Variants of a minibinder against gluconokinase

An exposed proline at the start of a helix marks this site on gluconokinase, the enzyme that phosphorylates gluconate. A 75-residue minibinder faces the site with its first and fourth helices.

Target sequence: MSIEYKSEAAAVRRFPGSIVVMGVSGSGKSSVGEAIAEACGYPFIEGDALHPPENIRKMSEGIPLTDDDRWPWLAAIGERLASREPVVVSCSALKRSYRDKLRESAPGGLAFVFLHGSESVLAERMHHRTGHFMPSSLLQTQLETLEDPRGEVRTVAVDVAQPLAEIVREALAGLARL

Starting binder sequence: SEEKFKVFEEILKNPEFQKNASKDLLDLLKEFGIEAPDDDSEEGREEIANILIEAMRKNEDFFEKAYKIIARMLS

Folding the sequences together gives this model.
């Protein structure tokens, strides 16, 4: 597993900085993030687990989070990124202002891996993975909220319409070229 | 935290959530050696929820892992 990506991971580690794996629900942030973390020997942090209880309650009731709801969550993620050791964090990070907040929190440097796909691919992945817990209207809302990060500093984009191993290989190769 | 546990306890006790309980939570019980009924009835789902709540109360490592799974399911 980790041997499969050995040369790419070694190149990533030469310039250590934390990594945020971002994208809408259904894009595979956690699976890809876990694989990148394993390959690099970094801890993996599930960003959704850092939501304050108030946000968890709203999400359980189907109530959309506001920007004001998200700032404490992003601050908590930022505290983990402020560590001297590199970490990999999964976080939707859909708006540039969110990404800029995270960048400001990571003095050792921060890279983003953007997992993208067509609405139909993302919807299909979401059905397969979640068993329909998240409605398709929520996916549309996330896609409408997404401010495309391609072209931003230290940002790698990877299409999710391919097997997990290939997504991870592409992400590591892109991170190594930063 | 106590507030964090209370919110998750409320979520696990919700019958609608129980209907959608993920394979990941059942797998977590197995990882910690905790047996759960293989019973798709309302009573079986409620028993699974109570087992999860008790495991979260008794074991902080289980709590943190379960919290991650539930938060991911909701997001």
């Amino acid at each position: 597993m980790s041997i499969e990506y050995k040369s790419e991971a070694a190149a990533v580690r030469r310039f250590p900085g934390s990594i945020v794996v971002m994208g809408v629900s259904g894009s595979g942030k956690s699976s890809v993030g876990e694989a990148i973390a394993e390959a690099c020997g970094y801890p993996f942090i599930e960003g959704d687990a850092l939501h304050p209880p108030e946000n968890i309650r709203k999400m359980s009731e189907g109530i959309p989070l506001t920007d004001d709801d998200r700032w404490p969550w992003l601050a908590a993620i930022g505290e983990r990124l402020a560590s001297r050791e590199p970490v990999v964090v999964s976080c939707s990070a859909l708006k540039r202002s969110y990404r800029d907040k995270l960048r400001e929190s990571a003095p050792g440097g921060l890279a983003f891996v953007f997992l993208h796909g067509s609405e139909s691919v993302l919807a299909e992945r979401m059905h397969h993975r979640t068993g329909h817990f998240m409605p398709s209207s929520l996916l549309q809302t996330q896609l409408e909220t997404l401010e495309d990060p391609r072209g931003e500093v230290r940002t790698v984009a990877v299409d999710v319409a391919q097997p997990l191993a290939e997504i991870v290989r592409e992400a590591l190769a892109g991170l190594a070229r930063l | 935290s106590e507030e964090k546990f209370k919110v998750f306890e409320e979520i696990l006790k919700n019958p609608e959530f129980q209907k959608n309980a993920s394979k990941d939570l059942l797998d977590l019980l197995k990882e910690f050696g905790i047996e759960a009924p293989d019973d798709d009835s309302e009573e079986g789902r409620e028993e699974i929820a109570n087992i999860l709540i008790e495991a979260m109360r008794k074991n902080e490592d289980f709590f943190e892992k379960a919290y991650k799974i539930i938060a991911r399911m909701l997001s």

All structures and binding outcomes described here are computed, not measured. Each variant is made from the current lead, initially the starting design, and compared with it.

1. K68A shortens a helix 4 lysine that lies against target E46 and A49. Predicted affinity increases, and the edit is kept. Alanine touches only E46. The lysine formed no salt bridge there, so its long, flexible chain may have cost more than it contributed.

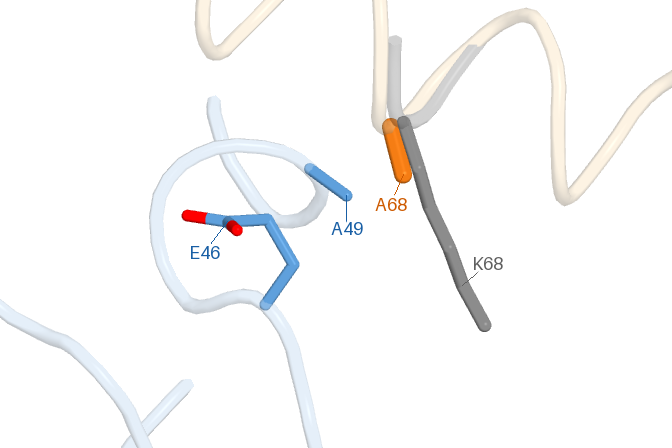
K68A beside target E46 and A49, with the old side chain gray, the new one orange and target residues blue. Each close-up shows one of several predicted models, with close polar atoms joined by dashes; the text counts only contacts that most of the models share.

2. F5Y adds a hydroxyl to a helix 1 phenylalanine with no lasting target contact. The prediction is essentially unchanged, and F5 stays. Tyrosine does not engage the target either.

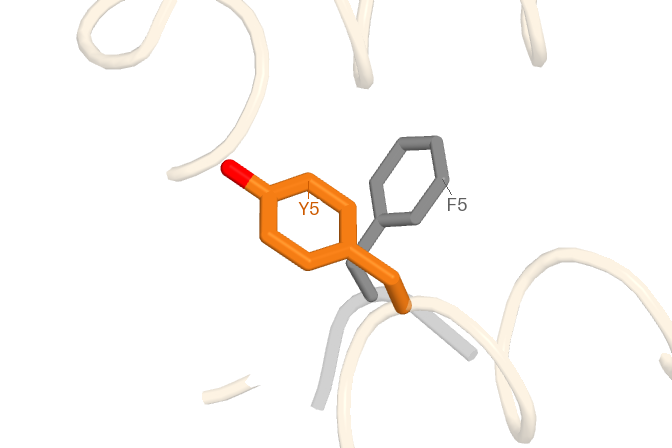
F5Y, with no target residue near enough to draw.

3. L52S puts a small polar residue in place of a helix 3 leucine away from the interface. The variant comes out ahead in the prediction and becomes the current lead. Serine also makes no contact, but binder F17, Y67 and L74 now reach target S60, I56 and M59, respectively, while binder V7, F8 and R72 leave R57, I56 and S30. The benefit may come indirectly from a shift in how the helices sit.

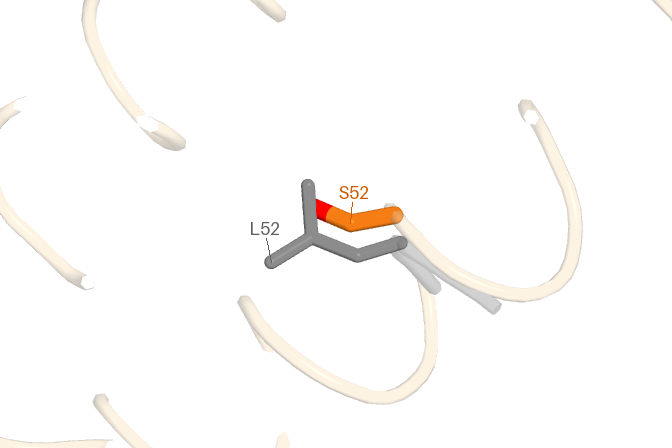
L52S, with no target residue in drawing range.

4. L74H replaces a helix 4 leucine resting on target M59 and S60. Predicted affinity decreases sharply, and the edit is dropped. Histidine keeps both neighbours, while binder F17 loses S60 and binder A68 gains A49. A polar ring probably suits the methionine less well than leucine does.

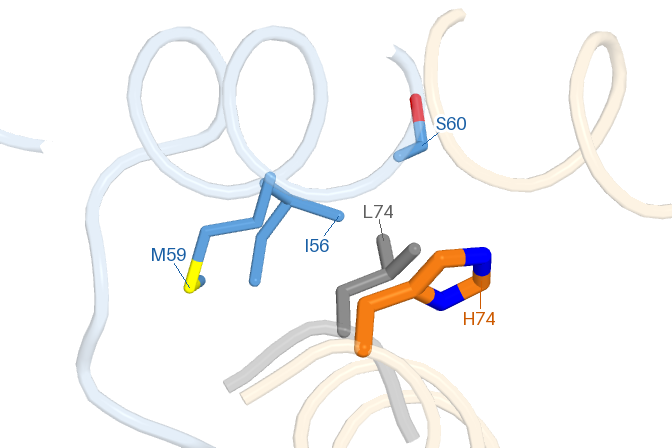
L74H with target I56, M59 and S60.

5. S75T adds a methyl group to the binder's last residue, which touches target D48. The two designs score about level, so serine remains. Threonine hydrogen-bonds to D48 and reaches M59, but such contacts may be worth little at a mobile chain end.

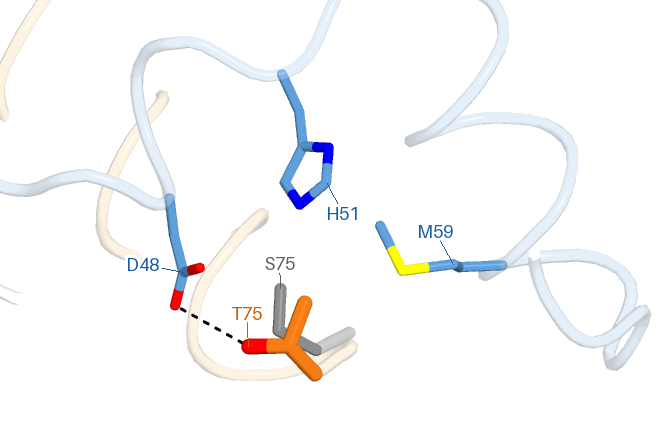
S75T with target D48, H51 and M59.

6. E3Q neutralizes a helix 1 glutamate that, in the current lead, lies over target P53 and forms a salt bridge with R57. The modelled interaction gets much weaker, and E3 is retained. The binder can no longer be placed reliably, so its contacts are unknown. Loss of the charge pair is a plausible cause.

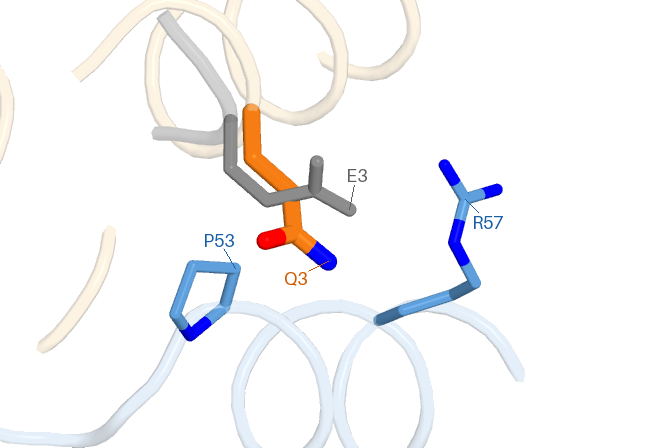
E3Q with target P53 and R57.

7. Y67H changes a helix 4 tyrosine that contacts target A49 and I56 and hydrogen-bonds to the H51 backbone. This variant scores far below the current lead and is set aside. No dependable binding arrangement emerges. Histidine may be too short to make the same bond and too polar to replace the ring's packing.

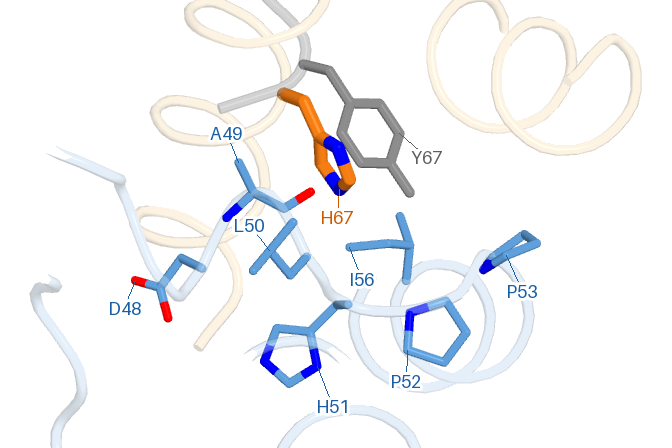
Y67H with target residues including A49, H51, P53 and I56.

8. A68T introduces a branched side chain where alanine touches target E46. Predicted affinity is lower, so alanine stays. Threonine adds a contact with target A49 as binder Y67 loses its own, and binder V7 regains R57. Together with the lysine result, this suggests that bulk is unwelcome here.

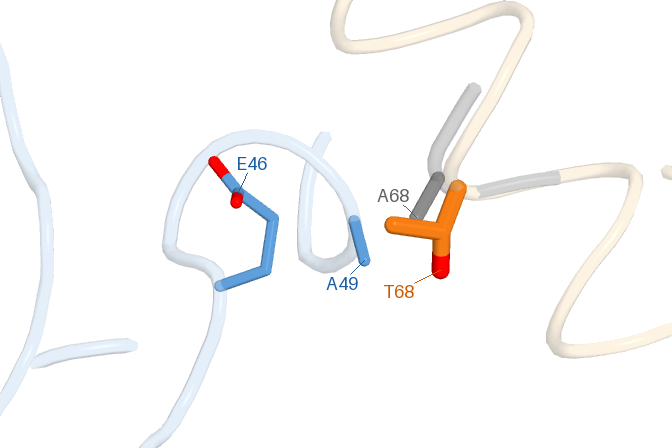
A68T with target E46 and A49.

9. A71M lengthens a helix 4 alanine that sits against target D48. The variant comes out far behind in the prediction and is discarded. Its position on the target is uncertain. Methionine probably needs more room than the closely approaching helix leaves.

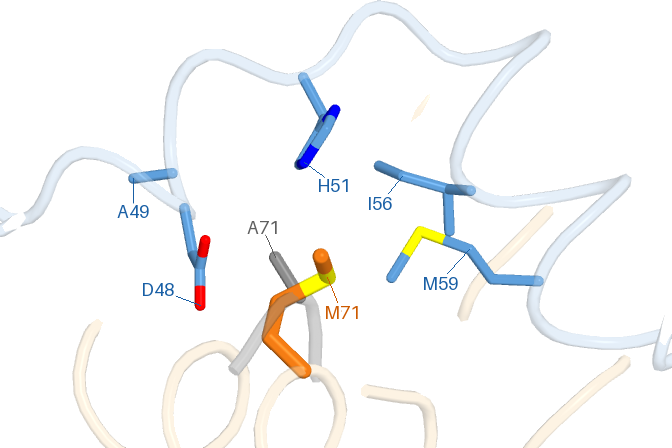
A71M with target D48, A49, H51, I56 and M59.

10. E3W puts a large aromatic residue in place of the glutamate that touches target P53 and pairs with R57. A large decrease in predicted affinity rules it out. Tryptophan still covers P53, and binder R72 gains target S30, but the salt bridge is gone. As with glutamine, the missing negative charge is the likely cause.

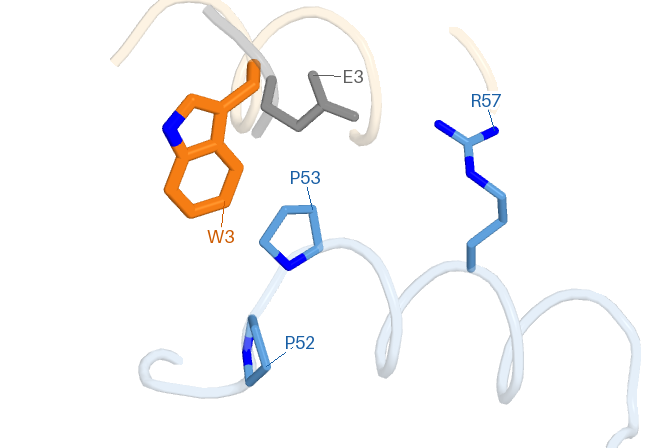
E3W with target P52, P53 and R57.

11. Y67F removes only the hydroxyl from the tyrosine that meets target A49, I56 and the H51 backbone. Predicted affinity is much lower, and tyrosine is retained. Phenylalanine keeps just A49, while binder K4 bonds to the A49 backbone and binder R72 reaches S30. The hydroxyl's bond to H51 appears important, perhaps also holding the ring against I56.

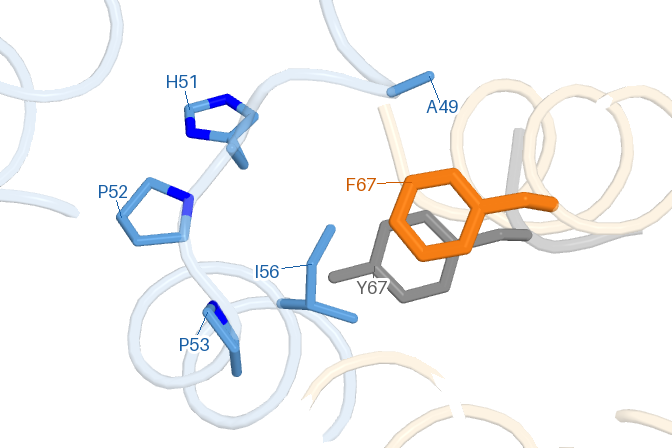
Y67F with target A49, H51, P52, P53 and I56.

12. F8L exchanges a helix 1 phenylalanine, which has no persistent target contact in the current lead, for leucine. The modelled interaction gets stronger, and the edit is carried forward. Leucine also stays clear of the target, while binder V7 regains R57 and binder A68 leaves E46. Helix 1 may settle more favorably, though the contacts give no clear explanation.

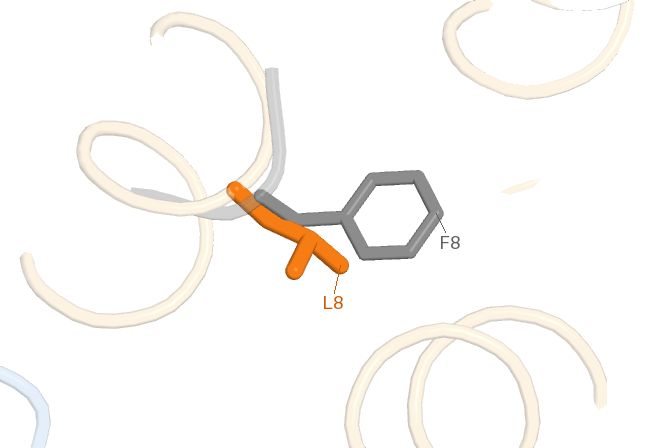
F8L, with no target residue close enough to show.

13. V7F enlarges a helix 1 valine lodged against target I56 and R57. It scores far below the current lead, which keeps valine. The ring touches the same pair, but binder I11 loses target S60 and binder Y67 loses I56. The extra bulk seems to push neighbouring contacts apart.

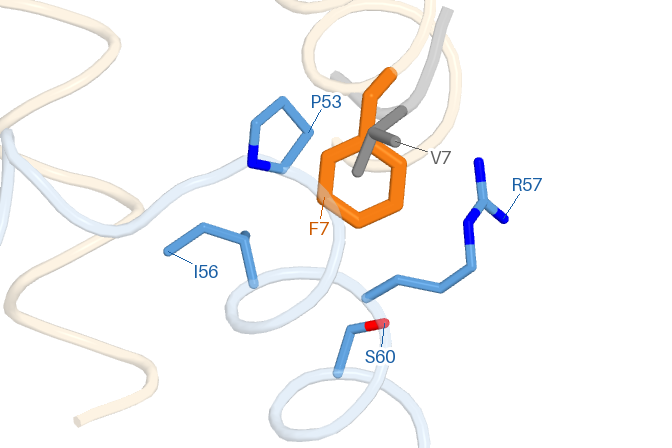
V7F with target P53, I56, R57 and S60.

14. A71V adds two methyl groups to the alanine facing target D48. Predicted affinity decreases steeply, and the edit is not kept. Valine touches D48 and I56, and binder K4, Y67 and A68 gain contacts with target A49, H51 and E46, respectively. These additions may reflect crowding, consistent with the methionine result. Valine also favors a helix less than alanine does.

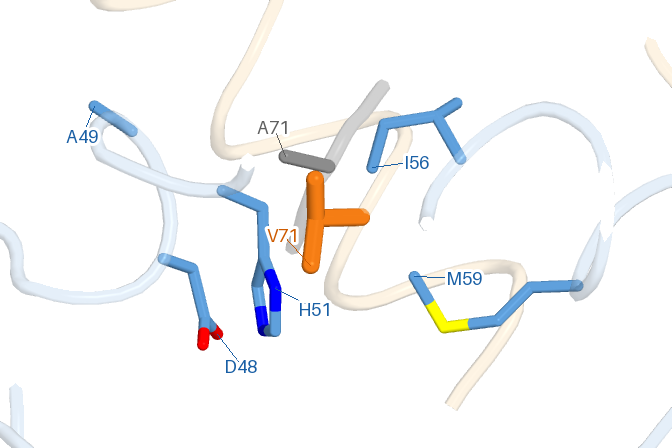
A71V with target D48, A49, H51, I56 and M59.

15. Y67V substitutes a short branched residue for the tyrosine spanning target A49, H51 and I56. The modelled interaction becomes far weaker, so Y67 stays. Valine reaches only A49, and binder F17 loses S60. Binder K4 now touches I56 and bonds to the A49 and H51 backbones, apparently without making up for the ring and its hydroxyl.

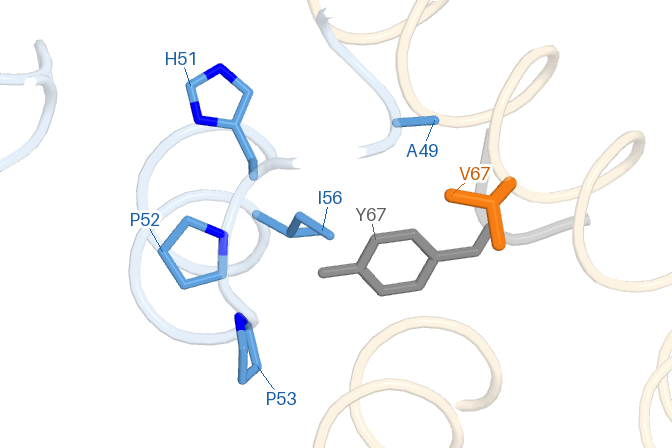
Y67V with target A49, H51, P52, P53 and I56.

16. L74R brings a positive charge to the leucine position beside target M59 and S60. The variant falls far behind in the prediction and is dropped. Arginine keeps M59 but loses S60, while binder A68 gains E46 and A49 and binder R72 gains D48. As with histidine, polarity seems poorly matched to this patch.

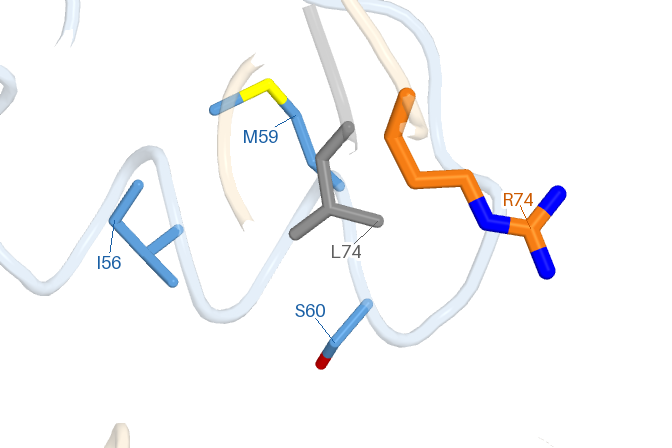
L74R with target I56, M59 and S60.

17. N20S shortens a helix 2 asparagine that only grazes target H132. Predicted affinity holds about steady, and the current lead is unchanged. Serine has no stable contact, suggesting that this peripheral one matters little.

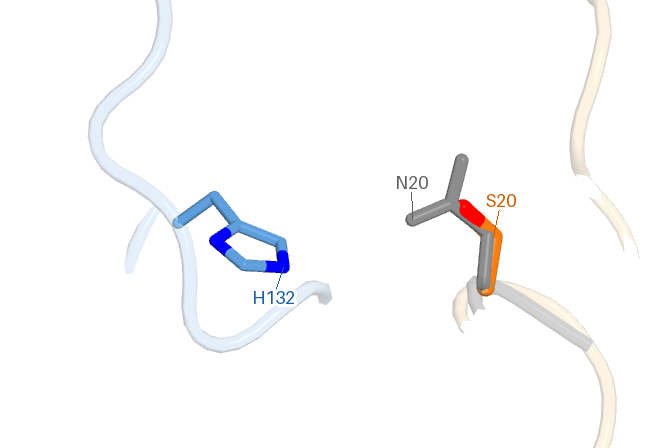
N20S with target H132.

18. L74Y places an aromatic ring where leucine meets target M59 and S60. The variant scores below the current lead and is not adopted. Tyrosine keeps both contacts and adds target F133. The binder S75 backbone bonds to target S25, but binder F17 loses S60. A largely nonpolar ring may replace leucine better than histidine or arginine does, while still fitting less well than the original.

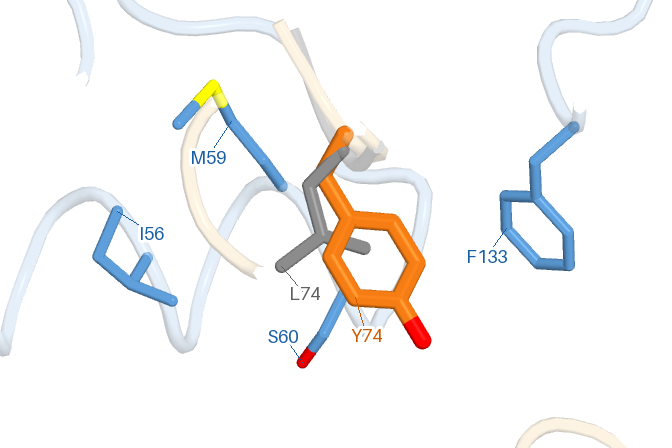
L74Y with target I56, M59, S60 and F133.

The best design overall carries K68A, L52S and F8L. Its predicted affinity is far higher than that of the starting design, and its interface is modelled with confidence.

Final binder sequence: SEEKFKVLEEILKNPEFQKNASKDLLDLLKEFGIEAPDDDSEEGREEIANISIEAMRKNEDFFEKAYAIIARMLS

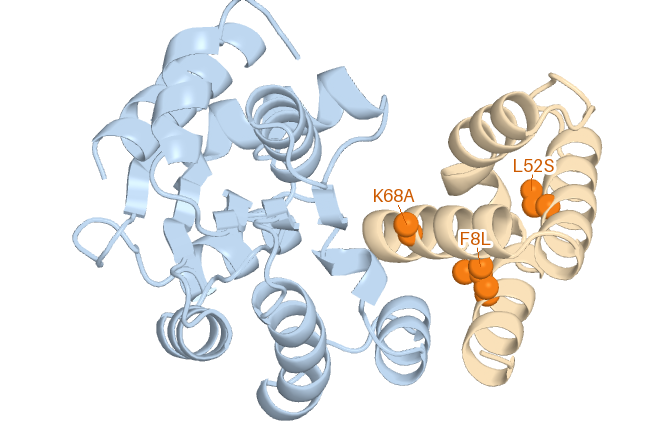
The final complex, with the target pale blue, the binder pale orange and side chains that differ from the start as orange spheres.

The predictions favor a binder whose helices 1 and 4 fit closely around the target stretch from D48 to S60. On helix 4, they favor tyrosine at 67, with its ring on target A49 and I56 and its hydroxyl at the H51 backbone. Alanine is preferred at 68 and at 71, which faces target D48, and nonpolar leucine at 74, against M59 and S60. On helix 1, they favor glutamate at 3 to pair with target R57, and compact valine at 7 against I56 and R57. Binder E10 also pairs with R57, and binder I11 and F17 touch S60, although no variant tests these positions. Outside the interface, serine at binder position 52 and leucine at 8 help, probably indirectly. The predictions argue against removing the charge at 3 or the hydroxyl at 67, adding bulk at 7, 68 or 71, and placing polar or aromatic residues at 74, even when such edits create new contacts.